Antibody Fv variants against UPF0102 protein EBS_0418

The target is the bacterial UPF0102 protein EBS_0418: MARTQQDGQRSERQAEDWLRSRGLVLVARNHRCRQGEIDLVMRDGDTLVFIEVRLRRHTGFGGAIASVDRRKQQRLIAAARHWLHRHPWDGPCRFDVVGLDGGQEPEWIRNAFDAG

The starting binder, with its heavy chain (HC) and light chain (LC) each numbered sequentially: VH: EVQLVESGGGLVQPGGSLRLSCAASGFTIGDFKMNWVRQAPGKGLEWVGEIKSKIQGGTTHYAESVKGRFTISRDDSKNSLYLQMNSLKTEDTAVYYCARLTRQEYTDDPDGVPEQPWGQGTTVTVSS VL: DIVMTQTPLSLSVTPGQPASISCKSSQSLLHEDGYTYLNWVLQKPGQSPQRLIYEVSKRDSGVPDRFSGSGSGTDFTLKISRVEAEDVGVYYCMQQLGPTTFGQGTKLEIK

Predicted structure:
């Protein structure tokens, strides 16, 4: 297992734990398909949330998560569709982004983008 | 408050066409799989078809008895579901319901159980 | 399509007595996610259908505990331990493993 992959998994667990403290329930980690991947799949009440975790090393004061660019959005949407084809789910979904900037409180952007 | 209101029912001759509407309020219709279900006079419930959520591509599936004759569509800007019925037969006489039949995936959280609202129905009569 | 078969199709019950309704599916309703996609739905006279039981045995919000569901695989049962006048209506089993299908319905009446 590559060190970069281990670092990403630690960051994802940190985001997961923080999101659990905000009332979300874990459904799955690291869903992957040919077209993309989803870091976390969680429930927020009756909404299924597909979560991208961003880690910013060397981010300046005030730390910020970069907007997920359109290519990454398309990959996240493709992975979410793959998830939904394999798992019965008929209710609302959304895409969130969680930014981790070196130990500060995570930045959580709900409904960061729309799948269409 | 979540509501579904059907309209567009009426009397039509065999071979005719009719379009039913279902207006949704209290939720965004494109976020959910939506269903049409019908009930012939004195008979049980019969699933007619479904349209998947927007994220799932809005694909449709139909009961064999209506396949090729009925078309489900959605207008997200009007928060409305439609059933286009063509080549109507007397067997299509029924009350037609729209319904949000959201499946419950396993969870230990009883507050996470989604509602399954139904409309009050609209009556379609196919007769000569 | 998954065929759902209910028995009996009609019940006439004295108030306070139990009632039992059987439902059989043409294939197992257990999904690989561990969920069994079998629900029970009640249509009271003059009303739209409403869900009573989801995932075989779990009561929907506000459903009295005299309603219980059981079963697995292809064989399912709804029981009412003590029928009350408000329980009249038509009971349907409903599967959602594939495209939704219903049993024929069981009409419950009070003697």
């Amino acid at each position: 297992m590559a060190r970069t992959q281990q670092d990403g998994q630690r960051s994802e667990r940190q985001a997961e734990d923080w999101l659990r403290s905000r009332g979300l329930v874990l459904v799955a980690r690291n869903h992957r398909c040919r077209q993309g991947e989803i870091d976390l799949v969680m429930r927020d009440g009756d909404t299924l949330v597909f979560i991208e975790v961003r880690l910013r090393r060397h981010t300046g004061f005030g730390g910020a998560i970069a907007s997920v660019d359109r290519r990454k959005q398309q990959r996240l949407i493709a992975a979410a569709r793959h998830w939904l084809h394999r798992h019965p789910w008929d209710g609302p979904c959304r895409f969130d982004v969680v930014g981790l900037d070196g130990g500060q409180e995570p930045e959580w952007i709900r409904n960061a983008f729309d799948a269409g | 408050e979540v509501q579904l209101v059907e309209s567009g029912g009426g009397l039509v001759q065999p071979g005719g066409s009719l379009r039913l509407s279902c207006a949704a309020s209290g939720f965004t219709i494109g976020d959910f799989k939506m269903n049409w279900v019908r009930q012939a006079p004195g008979k049980g419930l019969e699933w007619v078809g479904e349209i998947k959520s927007k994220i799932q591509g809005g694909t449709t599936h139909y009961a064999e008895s209506v396949k090729g004759r009925f078309t489900i569509s959605r207008d997200d800007s009007k928060n409305s579901l439609y059933l286009q019925m063509n080549s109507l037969k007397t067997e299509d006489t029924a009350v037609y319901y729209c319904a949000r039949l959201t499946r419950q995936e396993y969870t230990d959280d009883p507050d996470g159980v989604p509602e399954q609202p139904w409309g009050q129905g609209t009556t379609v009569t196919v007769s000569s | 399509d998954i065929v759902m078969t209910q028995t009996p199709l009609s019940l006439s019950v004295t108030p306070g007595q139990p009632a039992s309704i059987s439902c059989k599916s043409s294939q197992s309703l257990l999904h690989e996610d561990g969920y069994t996609y079998l629900n029970w739905v009640l249509q009271k006279p003059g009303q739209s259908p409403q869900r009573l039981i989801y995932e075989v045995s779990k009561r929907d919000s506000g459903v009295p505990d005299r309603f219980s569901g059981s079963g697995s695989g292809t064989d399912f049962t709804l029981k009412i331990s003590r029928v009350e006048a408000e329980d009249v209506g038509v009971y349907y089993c409903m599967q959602q493993l594939g495209p939704t299908t219903f049993g024929q319905g069981t009409k419950l009446e009070i003697k």

All complexes here are modeled, and the binding outcomes drawn from them are predictions, not measurements.

Step 1. Does the variant with HC D31Y, Q104W and T107D outperform the starting design at binding?

Result: No, it is predicted to underperform. The mutations put large aromatic rings in CDR-H1 and CDR-H3 and add an acid to the latter. Neither design has a reliable pose, so contacts cannot explain the loss, and the start remains the running best.

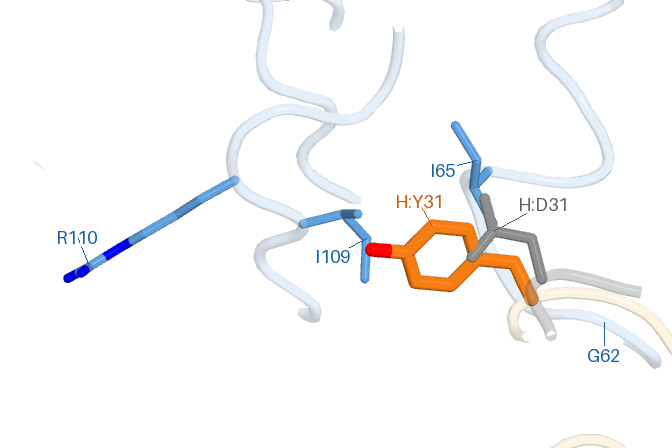
HC D31Y near target G62, I65, I109 and R110, with the old binder laid onto the new pose; close-ups show the old side chain in gray, the new one in orange and target residues in blue. Here and below, any dashes link polar atoms that lie close in one sampled model; the text follows the consensus of the predictions, so the two can differ.

Step 2. Does HC K54H cost us anything in binding to the target?

Result: Yes, predicted binding drops. A long, positive side chain in CDR-H2 becomes a shorter, mostly neutral ring. The pose is too uncertain to say whether reach or charge matters, and the lysine stays.

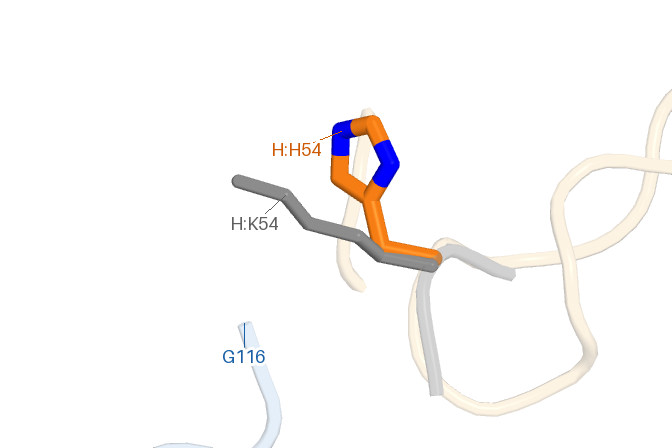
HC K54H with target G116.

Step 3. Does binding to the target get worse or better with HC R103H?

Result: Worse, most likely, according to the model. Histidine lacks the length and dependable charge of this CDR-H3 arginine, though neither complex is placed well enough to identify a partner. The arginine is kept.

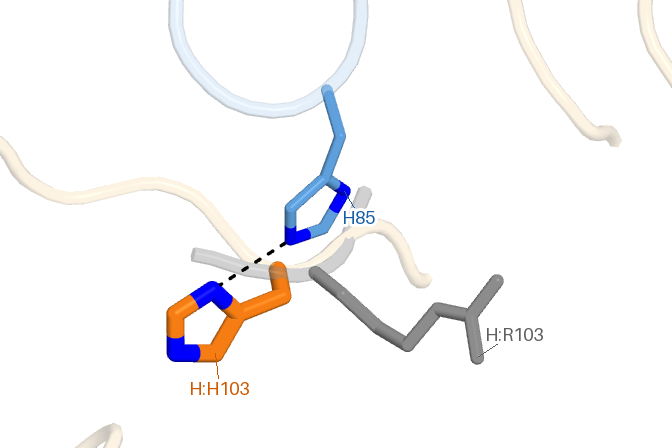
HC R103H with target H85, the old binder laid onto the new pose.

Step 4. Does HC T107E make this a weaker binder of the target?

Result: Yes, a weaker binder is predicted, so the CDR-H3 threonine stays. Step 1 also puts an acid here, among other mutations. Negative charge may be unwelcome, but there are no trustworthy contacts to support that inference.

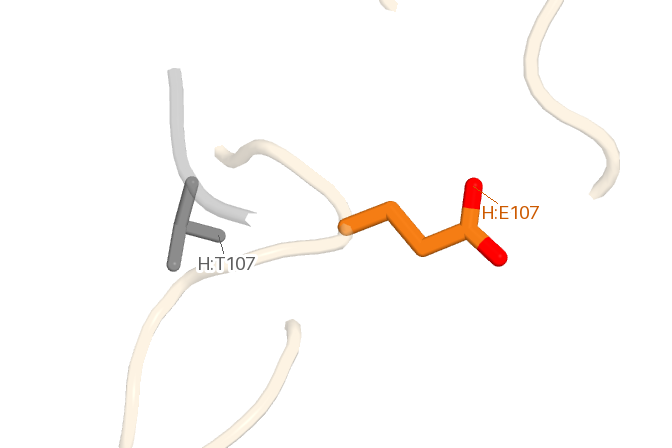
HC T107E, the old binder laid onto the new pose, with no target residue close enough to draw.

Step 5. Is HC L101P tolerated without loss of affinity?

Result: No, computed affinity falls, and the leucine is retained. Proline restricts the backbone and removes an amide hydrogen, which could distort the base of CDR-H3. With the docking unresolved, that remains a guess.

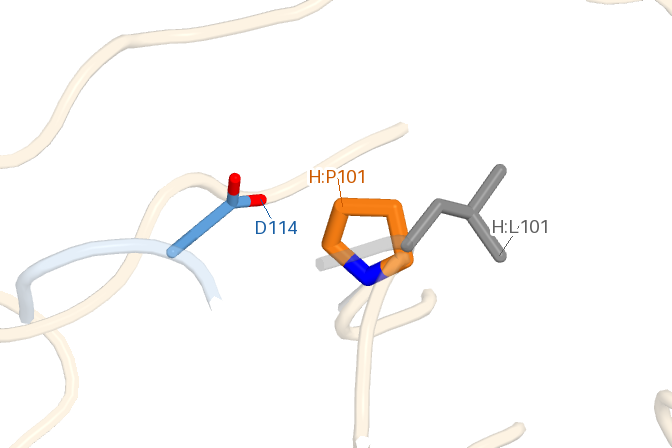
HC L101P with target D114, the old binder laid onto the new pose.

Step 6. Is HC F32M an upgrade?

Result: No, a predicted downgrade. CDR-H1 trades a flat aromatic ring for a flexible chain that is also hydrophobic. Ring shape may therefore matter, although neither pose is dependable. The phenylalanine stays.

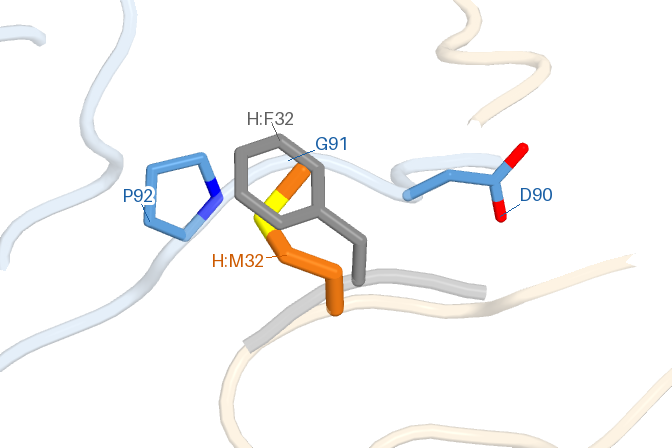
HC F32M with target D90, G91 and P92.

Step 7. Does the HC I55R variant outperform the running best at binding?

Result: No, it underperforms in the model and is set aside. A branched hydrocarbon in CDR-H2 becomes a long, charged side chain. That would be costly in nonpolar surroundings, but the poses are too doubtful to establish a cause.

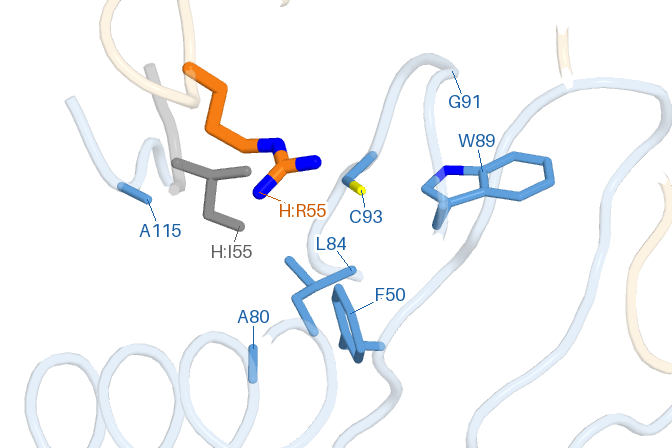
HC I55R with target F50, A80, L84, W89, G91, C93 and A115.

Step 8. Does LC H31I cost us anything in binding?

Result: Yes, binding is expected to suffer. CDR-L1 gives up a ring capable of hydrogen bonding for a purely nonpolar side chain. No credible pose accounts for the loss, and the start is still the running best.

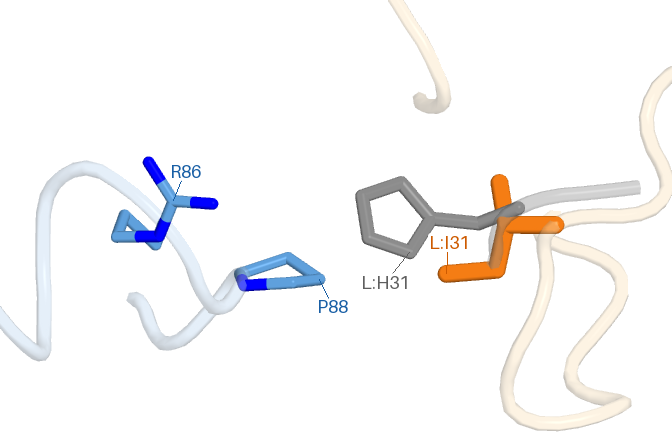
LC H31I with target R86 and P88.

Step 9. Does binding get worse or better with HC I55M and T102R together?

Result: Better, by prediction, and the pair is carried forward. The binder now has a defined pose. HC M55 lies in a largely hydrophobic patch formed by target A80, L84, C93 and F95, while its backbone hydrogen-bonds to target R81. In CDR-H3, HC R102 forms a salt bridge with target D46 and rests against target D90. Both side chains suit their surroundings, but this step alone cannot divide the credit.

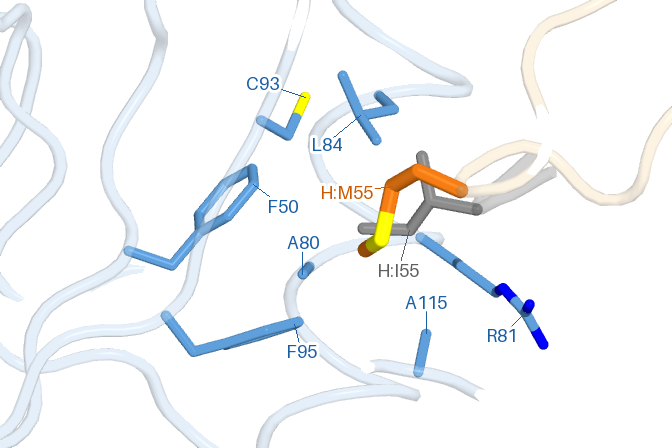
HC I55M with target F50, A80, R81, L84, C93, F95 and A115.

Step 10. Do HC D31N, R103Q and Y106T make this a weaker binder?

Result: Yes, weaker in the model, so none is kept. HC N31 loses the aspartate's contact with target P92. HC Q103 retains packing and a backbone hydrogen bond with target D90, but forfeits the salt bridge to it and the contact with target P88. HC T106 lacks the tyrosine's packing against target R43 and W89 and its backbone bond to that arginine.

The pose also shifts, with HC Q104 meeting target D46 as HC P114 leaves it. Lost charge pairing and lost aromatic surface are both plausible causes, and neither is isolated.

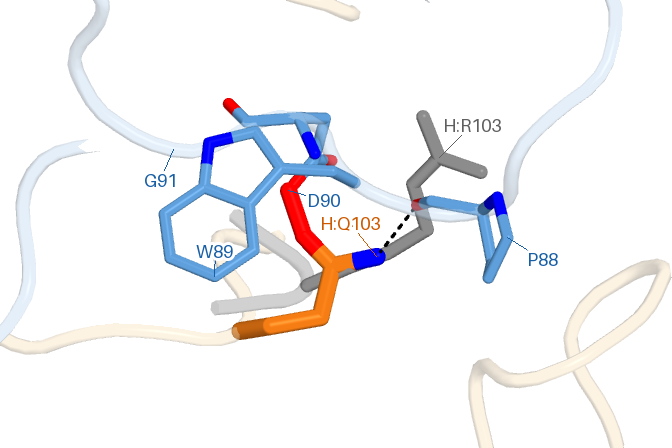
HC R103Q with target P88, W89, D90 and G91, the old binder laid onto the new pose.

Step 11. Is HC M55I tolerated without loss of affinity?

Result: Yes, with predicted affinity about unchanged, and the running best keeps methionine. Isoleucine preserves the contacts with target L84, C93 and F95 and the backbone bond to target R81, while exchanging target A80 for F50 and A115. The patch seems to accept either hydrophobic shape, which would also explain arginine's poor showing in step 7. The tie suggests that HC T102R supplies the gain in step 9.

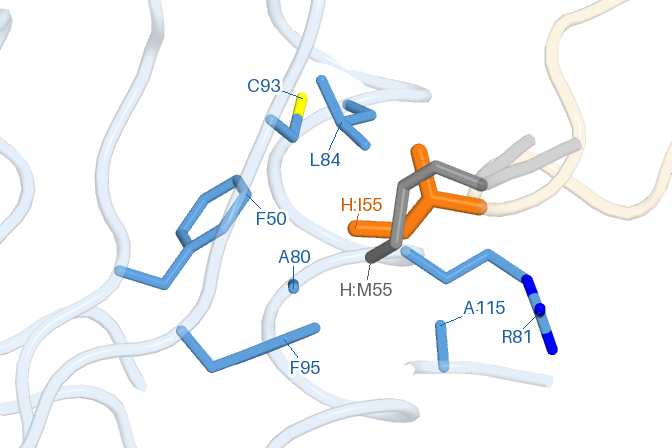
HC M55I with target F50, A80, R81, L84, C93, F95 and A115.

Step 12. Is the combination of HC F32Y, G57L and R102T an upgrade?

Result: Yes, a large predicted upgrade, and it becomes the running best. HC Y32 keeps the ring against target G91 and P92 and adds a hydrogen bond to target D46, a good partner for its hydroxyl. HC L57 in CDR-H2 leans on target R81, which glycine only grazes. HC T102 still touches target D90 but gives up the salt bridge to target D46.

Elsewhere, HC E105 meets target W89, HC Y106 stops packing against target R43 and W89, and HC P114 leaves target D46. Tyrosine may take over the job of engaging that aspartate, but the gain belongs to the mutations as a group.

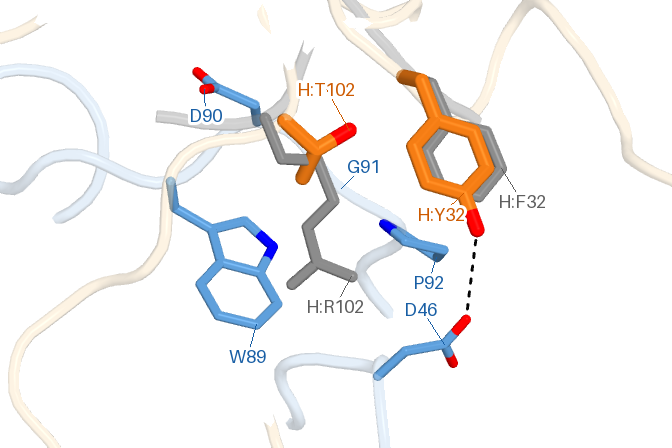
HC F32Y and R102T with target D46, W89, D90, G91 and P92.

Step 13. Does the LC Y37F variant outperform the running best at binding?

Result: Yes, it is predicted to outperform, and it is carried forward. Either ring in CDR-L1 sits against target P88, so the direct contact does not explain the gain. The differences appear in CDR-H3: HC R103 gains a backbone-to-backbone hydrogen bond with target D90, while HC Q104 bonds to the backbone of target D46 and replaces HC E105 against target W89. Removing the hydroxyl may let the neighboring loop settle more closely.

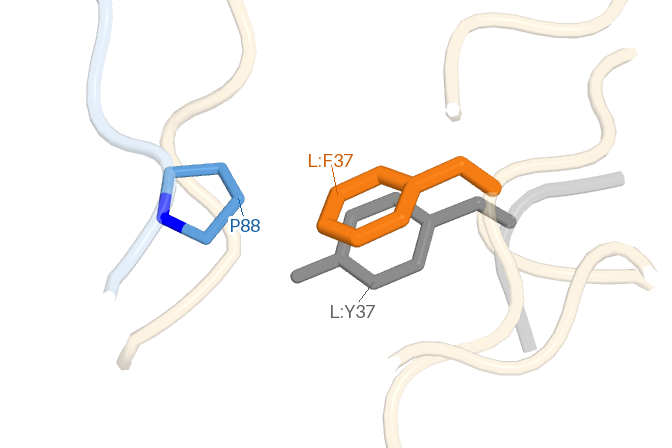
LC Y37F with target P88.

Step 14. Does HC Y106N cost us anything in binding?

Result: No cost; modeled binding holds. In the running best, the tyrosine lies against target V27 and W89, whereas asparagine only brushes target R43. The hydrogen bonds from HC Y32 and Q104 to target D46 also disappear, as does the backbone pairing of HC R103 with target D90. These losses leave the tie unexplained, though the ring appears dispensable here. With nothing gained, tyrosine stays.

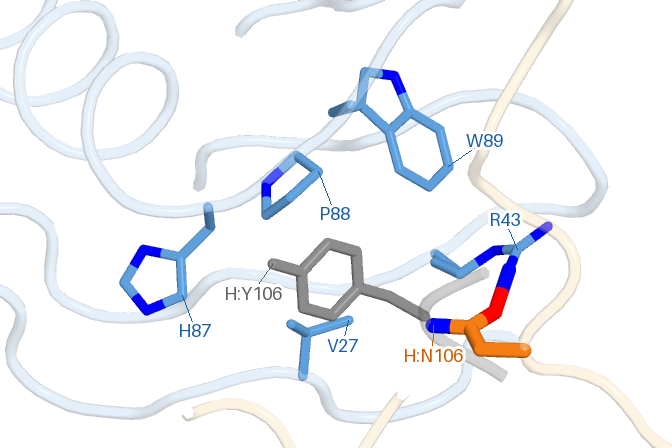
HC Y106N with target V27, R43, H87, P88 and W89.

Step 15. Does binding get worse or better with HC V113T?

Result: Most likely neither, the prediction says, and valine is retained. This CDR-H3 valine scarcely reaches target R43, and the similarly sized, more polar threonine makes no lasting contact. HC E105 picks up target P88 and the HC Y106 backbone bonds to target R43, while HC R103 and Q104 lose some of their contacts. A position at the edge of the interface probably has little preference between these side chains.

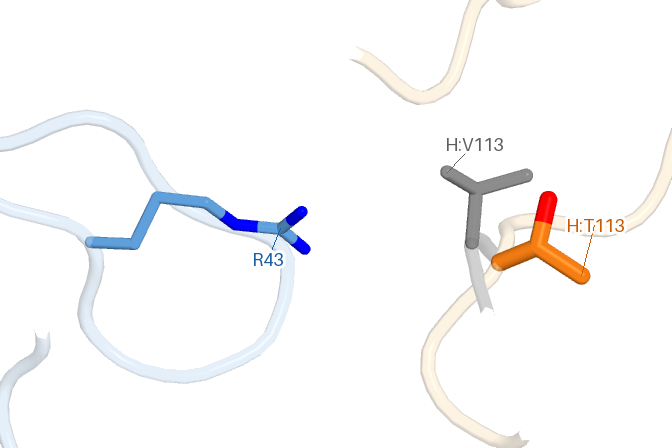
HC V113T with target R43.

Step 16. Does HC K33L make this a weaker binder?

Result: Not weaker, just about equivalent in the model, so lysine stays. Leucine in CDR-H1 loses the salt bridge to target D90 but preserves the packing and backbone-to-backbone hydrogen bond with it. HC Q104 also lets go of target D46 and G91, and HC P114 of target D46. The charge at HC 33 seems optional, perhaps because HC R103 can also pair with target D90.

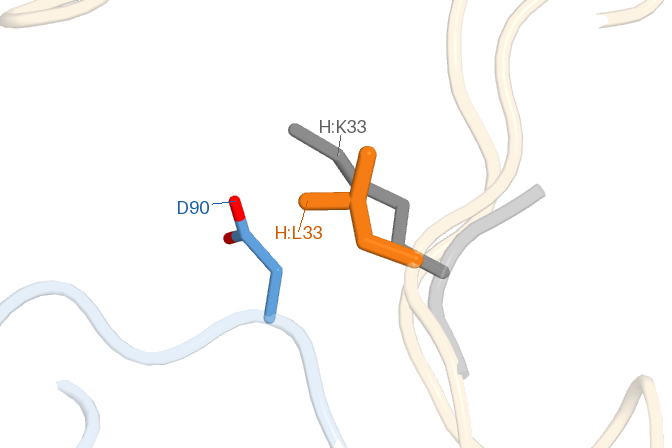
HC K33L with target D90.

Step 17. Is HC E105P tolerated without loss of affinity?

Result: Yes, and predicted affinity even improves, making this the running best. The glutamate has no stable hold on the target. Proline nestles against target P88 and W89, and its backbone accepts a hydrogen bond from target R43. HC Y106 also gains target P88, while HC P114 loses target D46. The compact nonpolar ring plausibly suits this proline and tryptophan surface, and it may hold CDR-H3 in a favorable shape.

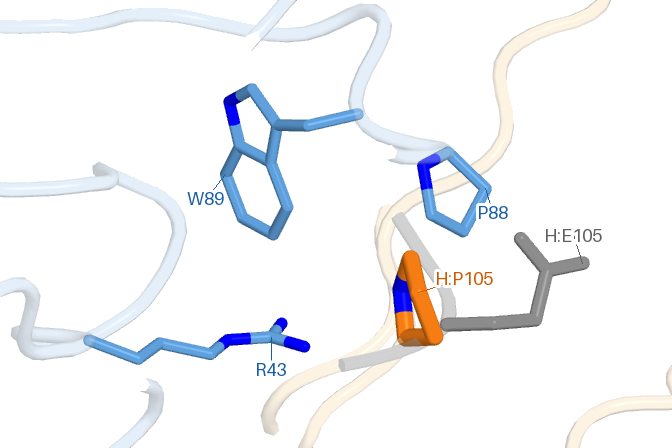
HC E105P with target R43, P88 and W89.

The overall best is the step 17 design, which differs from the start by HC F32Y, I55M, G57L and E105P and LC Y37F. Its interface is modeled with confidence, and it is predicted to bind far better than the start.

Its sequence: VH: EVQLVESGGGLVQPGGSLRLSCAASGFTIGDYKMNWVRQAPGKGLEWVGEIKSKMQLGTTHYAESVKGRFTISRDDSKNSLYLQMNSLKTEDTAVYYCARLTRQPYTDDPDGVPEQPWGQGTTVTVSS VL: DIVMTQTPLSLSVTPGQPASISCKSSQSLLHEDGYTFLNWVLQKPGQSPQRLIYEVSKRDSGVPDRFSGSGSGTDFTLKISRVEAEDVGVYYCMQQLGPTTFGQGTKLEIK

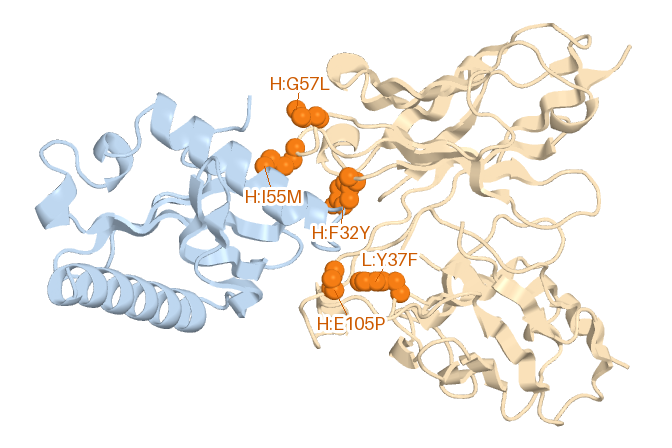
The whole final complex, with the target in pale blue, the binder in pale orange and the side chains that differ from the start as orange spheres.

The predictions favor a binder that grips the target loop from H87 to P92. Target D90 is central, pairing with the backbones and positive side chains of HC K33 and R103. Arginine is favored at HC 103, whereas leucine serves about as well as lysine at HC 33. Rings suit the rest of the loop: proline at HC 105 against target P88 and W89, phenylalanine at LC 37 and histidine at LC 31 against target P88, and an aromatic at HC 32 against target G91 and P92, where tyrosine also reaches target D46.

Beside the loop, the models favor methionine or isoleucine at HC 55 for the patch around target L84, C93 and F95. Leucine at HC 57 covers target R81, although its benefit is untested alone. HC 106 and 113 tolerate the polar replacements tried singly.

The predictions argue against arginine at HC 55, histidine at HC 54 or 103, glutamate at HC 107, methionine at HC 32 and isoleucine at LC 31. Proline depends on placement: it is disfavored at HC 101, near the base of CDR-H3, and favored at HC 105, where its ring meets the target.